The target is a metal-dependent phosphohydrolase from Kordiimonas.

Target sequence: MVNTVNTSPEGTETTEEARRNRWCEAFGSFENNIMVYNDLCTRMSSEGRYYHTMDHIDELLALAEAANITDKWFHAAIWFHDAVYHPGAKNNEEFSARLAGKAMPVLGMEGDEQAKTMAAIRATRTHKTHDKDIQLFLDADMAILGAGRERYKRYAADIRQEFSHIGDWRYGLGRRRFLKSCLKRKAIFLTPWFNRKFEAMARANIQAELKGF

Starting binder sequence: MLEKMTKEEFLELIKHLDFPEEDKKMMRKFLKKNPEKFKKEFLQDVAKGFIPIKEVKEAFKELLKDN

Backbone model:
Amino acid sequence: MVNTVNTSPEGTETTEEARRNRWCEAFGSFENNIMVYNDLCTRMSSEGRYYHTMDHIDELLALAEAANITDKWFHAAIWFHDAVYHPGAKNNEEFSARLAGKAMPVLGMEGDEQAKTMAAIRATRTHKTHDKDIQLFLDADMAILGAGRERYKRYAADIRQEFSHIGDWRYGLGRRRFLKSCLKRKAIFLTPWFNRKFEAMARANIQAELKGF
Amino acid sequence: MLEKMTKEEFLELIKHLDFPEEDKKMMRKFLKKNPEKFKKEFLQDVAKGFIPIKEVKEAFKELLKDN
């Protein structure tokens, strides 16, 4: 009888309650920013999203908590980096960054934090940066590669579904190229906490997918 | 015409396509896994312009030269 959205008062928050609490911890009470929150929830629930949903945001928020990352720019990047998402489109990250930039004054974030957030979002296009702070965010976004095998398989299936408009051989070619490019890197995860936690399993998962599981 | 080709004939067509070997390996993999699905998707890719029709016609001409 346990629902994944749990309303129990026994100290177990529902997914939605935890999500709202994490938003308020980062950006303050809803009185000034609830329209931004609601817009993001609507966007992340749109048709055609299978991996890039609110669950993805929840997973990144949980990683930030586990890694003790409390920076506002990091949290803003989590919430906004996939806000604009059309699978295969070239400008998803740029438009997500622009959306974040417009919304951030409402969140009390201007200047350097606004610029850092937008830069982190833009960096997800190539997953390359020389900025050590942004490397931390890019590692978080890639941590799904190092998830347990069953979660990894679900991620891989969800991504396949998002690209359902692409036939198997073309999708397989792109997926194989991405996965092999990850294995060619000396380190998939560049920052210490993420490398320690995820590197070995990520390599195992990628090799298993390349073999066909 | 392409939809009527056997798996073996389509494998020969792939040899003559002007694509990188990595691409051809992927084509062969999925052709062997599910020939009818691959052929349908290949024809759709040609119709949508993702695979140039000129490349397919040229490969077919090269296939026929072997009598």
């Amino acid at each position: 009888m346990v629902n994944t959205v749990n309303t129990s008062p026994e100290g177990t928050e529902t997914t939605e309650e935890a999500r709202r609490n994490r938003w308020c911890e980062a950006f303050g009470s809803f009185e000034n920013n609830i329209m931004v929150y609601n817009d993001l929830c609507t966007r992340m629930s749109s048709e055609g999203r299978y991996y890039h949903t609110m669950d993805h945001i929840d997973e990144l928020l949980a990683l930030a908590e586990a890694a003790n990352i409390t920076d506002k720019w990091f949290h803003a990047a989590i919430w906004f980096h996939d806000a604009v998402y059309h699978p295969g489109a070239k400008n998803n990250e740029e438009f997500s960054a622009r959306l974040a930039g417009k919304a951030m004054p409402v969140l009390g974030m201007e200047g350097d934090e606004q610029a850092k957030t937008m830069a982190a979002i833009r960096a997800t296009r190539t997953h390359k940066t020389h900025d050590k702070d942004i490397q931390l965010f890019l590692d978080a976004d890639m941590a799904i590669l190092g998830a347990g095998r069953e979660r990894y398989k679900r991620y891989a299936a969800d991504i396949r579904q998002e690209f359902s408009h692409i036939g198997d051989w073309r999708y397989g070619l792109g997926r194989r190229r991405f996965l092999k490019s990850c294995l060619k890197r000396k380190a998939i995860f560049l920052t210490p906490w993420f490398n320690r936690k995820f590197e070995a399993m990520a390599r195992a998962n990628i090799q298993a997918e390349l073999k066909g599981f | 015409m392409l939809e009527k080709m056997t798996k073996e004939e389509f494998l020969e067509l792939i040899k003559h396509l002007d694509f990188p070997e990595e691409d051809k390996k992927m084509m062969r993999k999925f052709l062997k896994k599910n020939p009818e699905k691959f052929k349908k998707e290949f024809l759709q890719d040609v119709a949508k312009g993702f695979i140039p029709i000129k490349e397919v016609k040229e490969a077919f001409k090269e296939l026929l030269k072997d009598n």

Every structure and binding outcome described here was predicted by computation, and none was measured.

The first trial made two substitutions in the binder's second helix, E22->D and F30->E. E22 had rested against target L173 and formed a salt bridge with R177, while F30 had covered target D168 and W169. Predicted binding was weaker. The variant could not be placed reliably on the target. A glutamate near D168 may have been repelled, or the shorter aspartate may have reached R177 poorly.

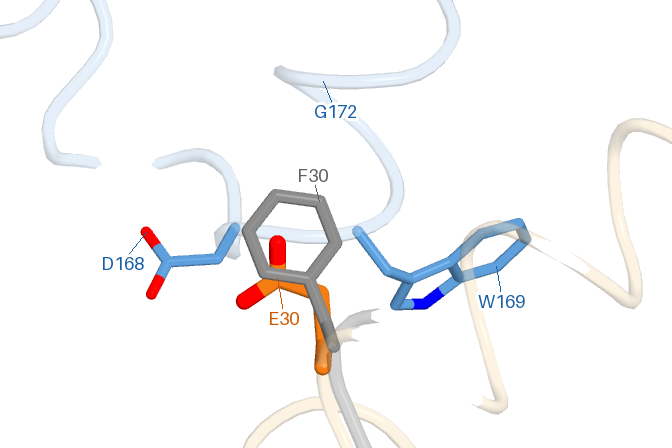
F30->E beside target D168, W169 and G172, with the old side chain gray, the new one orange and target residues blue. Each close-up shows one of several predicted models, with close polar atoms joined by dashes; the text counts only contacts that most of the models share.

The next trial combined E22->K and D23->V, replacing two acids that each touched target L173 and paired with R177. The variant ranked lower than the parent, the best design so far. Its binding position was uncertain, plausibly because a lysine and a nonpolar valine made poor neighbours for the positive arginine.

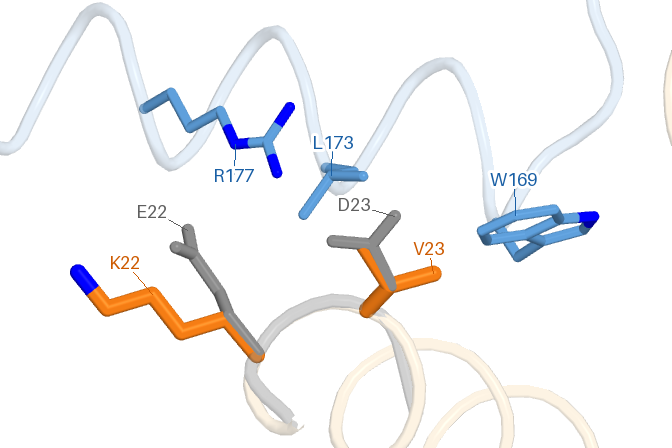
E22->K and D23->V overlaid on the parent's pose, with target W169, L173 and R177.

Trial 3 paired M26->S with K37->L. M26, in helix 2, had nestled among target W169, G172, L173 and R176, and K37, in helix 3, had made a salt bridge with target D168. Predicted affinity decreased sharply, and no dependable complex emerged. Serine was probably too small to fill the methionine's space, and leucine had no charge to offer D168.

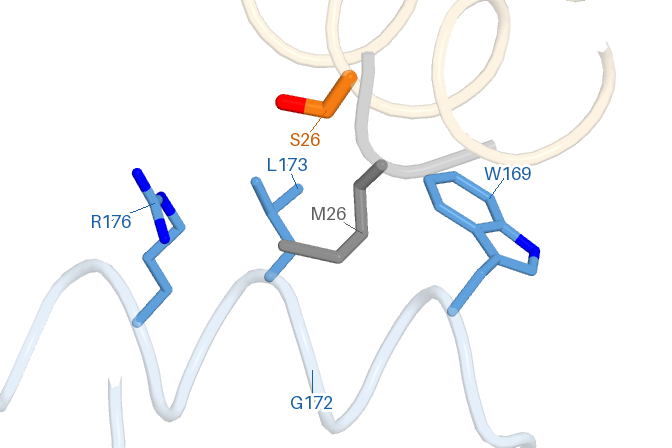
M26->S overlaid on the parent's pose, with target W169, G172, L173 and R176.

In trial 4, K37->N alone replaced the lysine that paired with target D168. The modelled interaction got weaker. The binder no longer had a well-defined placement, suggesting that a shorter, neutral side chain could not stand in for that salt bridge.

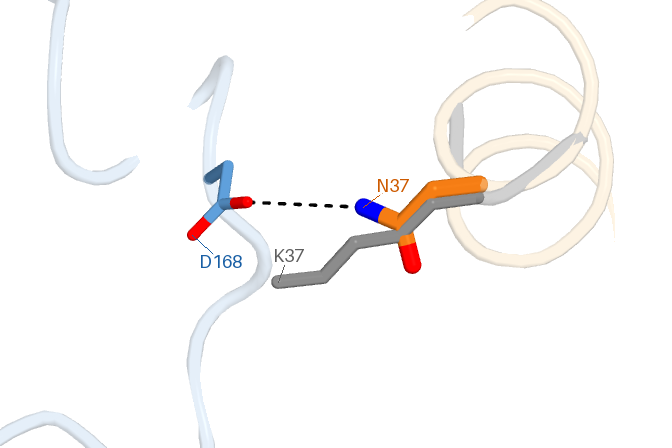
K37->N beside target D168.

Trial 5 introduced E41->Q in helix 3 and F50->H in a loop. E41 had touched target G167 and hydrogen-bonded to the backbone of D168, close to that residue's negative charge. F50 had leaned on target R170. Predicted binding improved, and the variant became the parent. Q41 kept the old contacts while adding packing and another hydrogen bond with D168. H50 stayed against R170, and binder D23 now touched target W169. Exchanging an acid for its amide likely relieved repulsion, although the histidine may also have contributed.

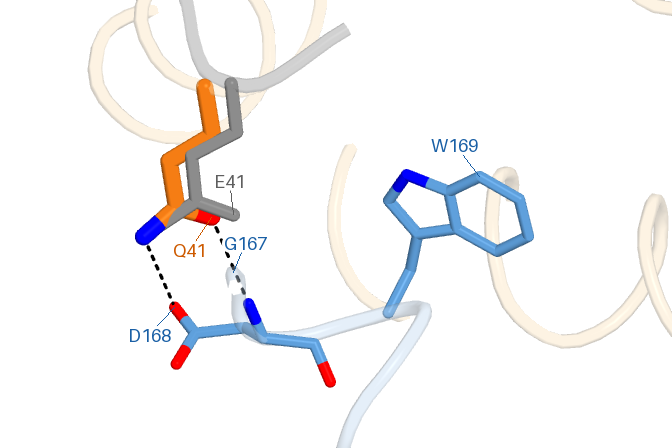
E41->Q beside target G167, D168 and W169.

Next came D23->F and K37->R. D23 had contacted target W169 and L173 and paired with R177, while K37 had paired with target D168. Predicted binding was much weaker, with no trustworthy bound arrangement. The bulky phenyl ring may have crowded the interface, and arginine, though still positive, may have had the wrong shape to replace lysine.

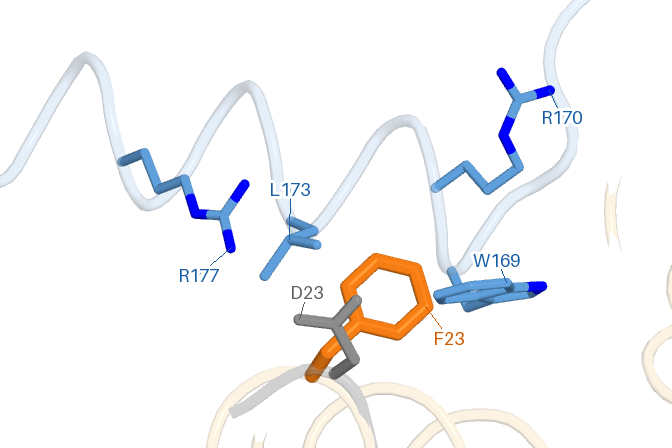
D23->F overlaid on the parent's pose, with target W169, R170, L173 and R177.

Trial 7 made F30->V and Q41->K, replacing the ring against target D168 and W169 and the amide hydrogen-bonded to D168. This design ranked far lower, and its contacts could not be assigned with confidence. Valine probably covered less of W169, while lysine, despite a charge complementary to D168, may have failed to reproduce the amide's hydrogen bonds.

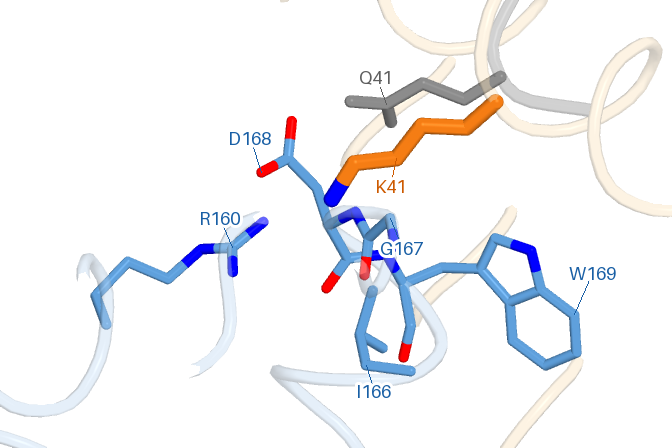
Q41->K overlaid on the parent's pose, with target R160, I166, G167, D168 and W169.

Trial 8 tested K40->R at a helix 3 position with no consistent target contact. Predicted binding was essentially unchanged, so the parent was retained. The arginine found no lasting partner either, in keeping with a conservative substitution outside the interface.

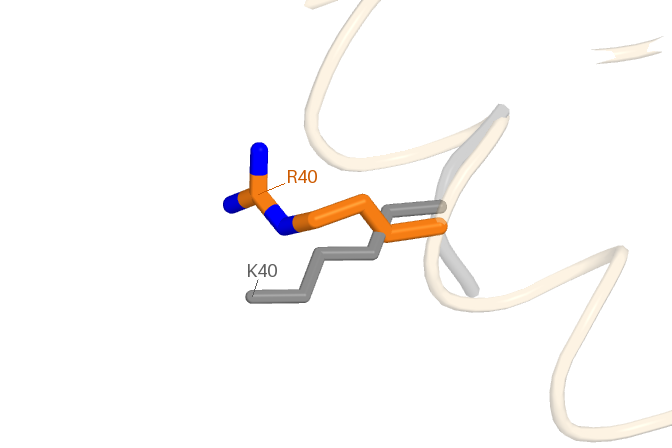
K40->R, with no target residue close enough to draw.

In trial 9, E55->V altered a helix 4 residue that also lacked a regular contact with the target. Predicted affinity increased, and the substitution was carried forward. V55 did not engage the target, and binder D23 lost its contact with target W169. The contacts do not explain this gain.

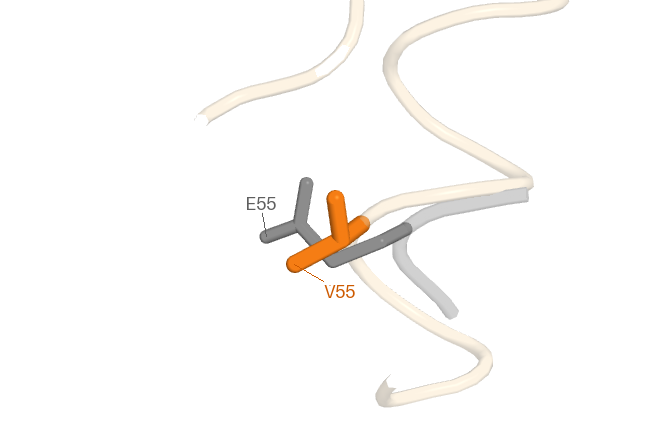
E55->V, with no target residue near enough to show.

Trial 10 combined E22->S with D45->A. In this parent, E22 lay against target L173, and D45, in helix 3, formed a salt bridge with target R170. The modelled interaction got much weaker, leaving the binder's placement unresolved. The two small, neutral side chains presumably gave up both packing and attraction to this arginine-rich surface.

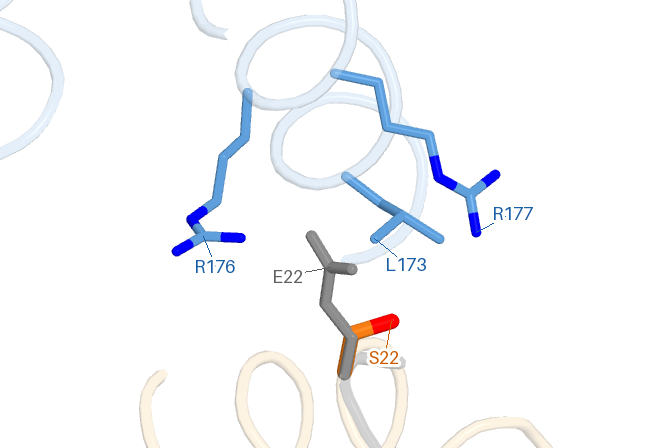
E22->S overlaid on the parent's pose, with target L173, R176 and R177.

The substitutions in trial 11, K37->E and D45->E, involved the salt-bridge partners of target D168 and R170, respectively. Predicted binding was greatly reduced. No convincing complex was found. Reversing the charge at position 37 likely turned attraction to D168 into repulsion, though the longer acid at position 45 may have fitted poorly too.

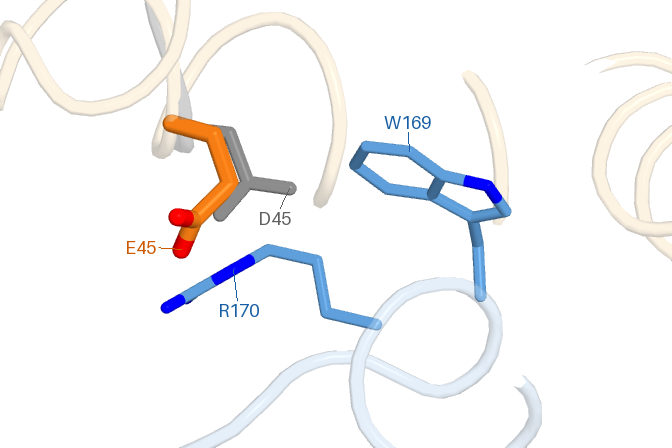
D45->E overlaid on the parent's pose, with target W169 and R170.

Trial 12 made D23->N and K29->F, both in helix 2. D23 had touched target L173 and paired with R177, whereas K29 had no persistent partner. Predicted binding was stronger, and both substitutions entered the parent. N23 lay against target W169, and F29 reached target G212 and F213. Binder M26 also met F213, and H50 gained a hydrogen bond to target R170 as D45 lost its salt bridge there. The enlarged hydrophobic patch may have outweighed the lost charge pairs. Evidently a charge at position 23 was dispensable in this setting.

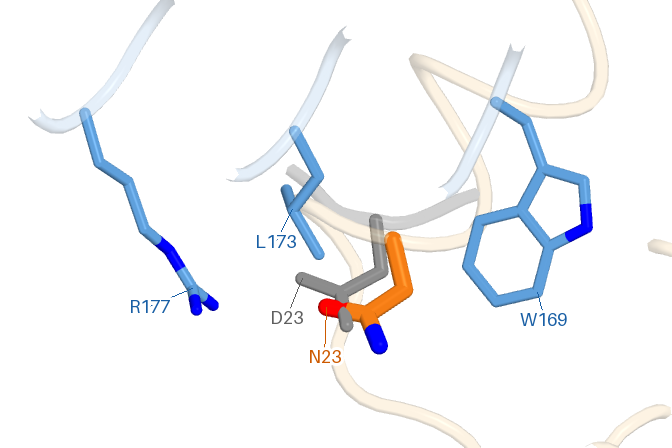
D23->N beside target W169, L173 and R177.

Trial 13 brought together K25->E, F30->Y and L64->K. F30 had covered target D168 and W169, while neither K25 in helix 2 nor L64 in helix 4 had regularly touched the target. The variant ranked higher and became the parent. E25 formed a salt bridge with target R176, Y30 preserved the ring's contacts, and K64 stayed out of the interface. The new charge pair is a plausible cause, but its effect was not isolated.

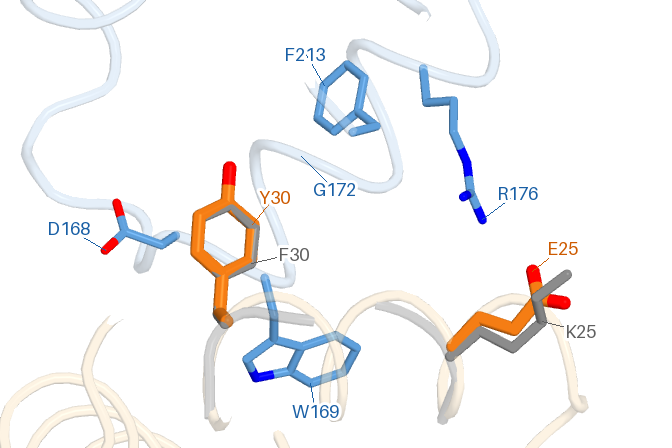
K25->E and F30->Y beside target D168, W169, G172, R176 and F213.

In trial 14, H50->D and I51->L changed neighbouring loop residues. H50 had packed against and hydrogen-bonded to target R170, and I51 had touched target W169. Predicted affinity decreased steeply, and the binding mode became uncertain. Although aspartate can pair with arginine, it may not have replaced the packing of the histidine ring, and leucine's different branching may have suited W169 less well.

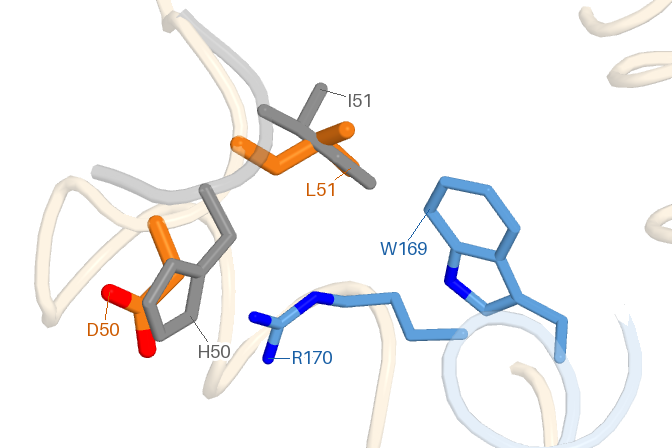
H50->D and I51->L overlaid on the parent's pose, with target W169 and R170.

Trial 15 combined M26->I, Y30->Q and Q41->E. M26 had sat among target W169, G172, L173, R176 and F213, Y30 had covered D168 and W169, and Q41 had hydrogen-bonded to D168. Predicted binding was far weaker. I26 lost contact with F213, and binder N23 no longer touched W169. Q30 kept the same neighbours without an aromatic ring. E41 retained the backbone hydrogen bond but lost the other, again bringing a negative charge close to D168. Poorer packing and renewed repulsion probably acted together.

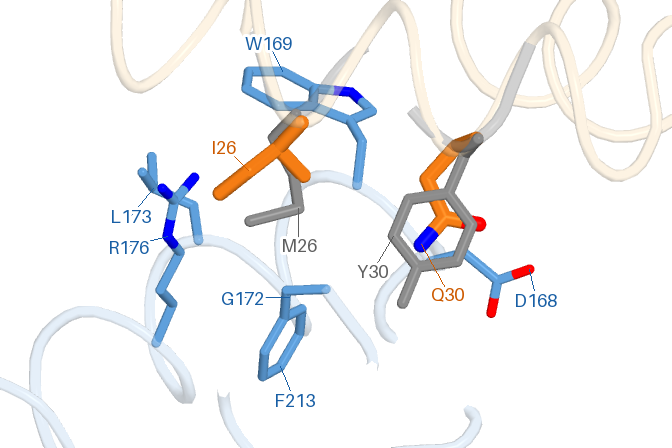
M26->I and Y30->Q beside target D168, W169, G172, L173, R176 and F213.

The best design overall came from trial 13 and ranked far higher than the start, with a confidently predicted interface. It carried D23->N, K25->E, K29->F, F30->Y, E41->Q, F50->H, E55->V and L64->K.

Final binder sequence: MLEKMTKEEFLELIKHLDFPEENKEMMRFYLKKNPEKFKKQFLQDVAKGHIPIKVVKEAFKELKKDN

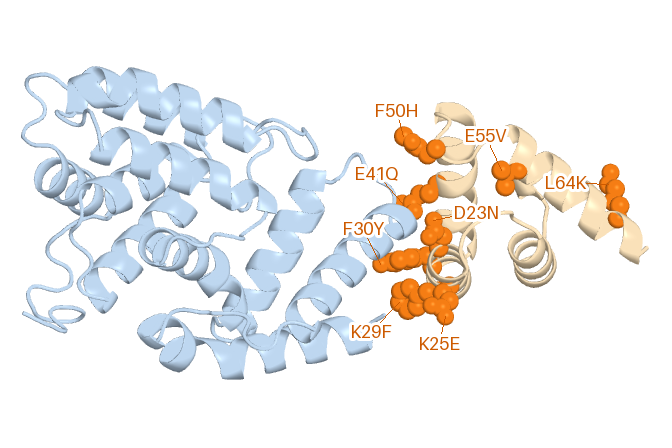
The final complex, with the target pale blue, the binder pale orange and side chains that differ from the start as orange spheres.

For this target, the predictions favor a binder that surrounds target W169 with hydrophobic and aromatic side chains: methionine at 26, a ring at 30 and isoleucine at 51, alongside M27 and F38, which were never varied. Phenylalanine at binder position 29 extends this patch to target F213. Around it, they favor acids at 22 and 25 facing target R177 and R176, and lysine at 37 and glutamine at 41 facing target D168. A small polar residue at 23, aspartate at 45 near target W169, and histidine at 50 against target R170 complete the preferred surface.

The predictions disfavor acids near target D168, hydrophobic residues at binder position 23, small or branched replacements for M26, and loss of the ring at 30. Most of these preferences come from combined substitutions, so the most direct evidence at the interface is for keeping lysine at 37.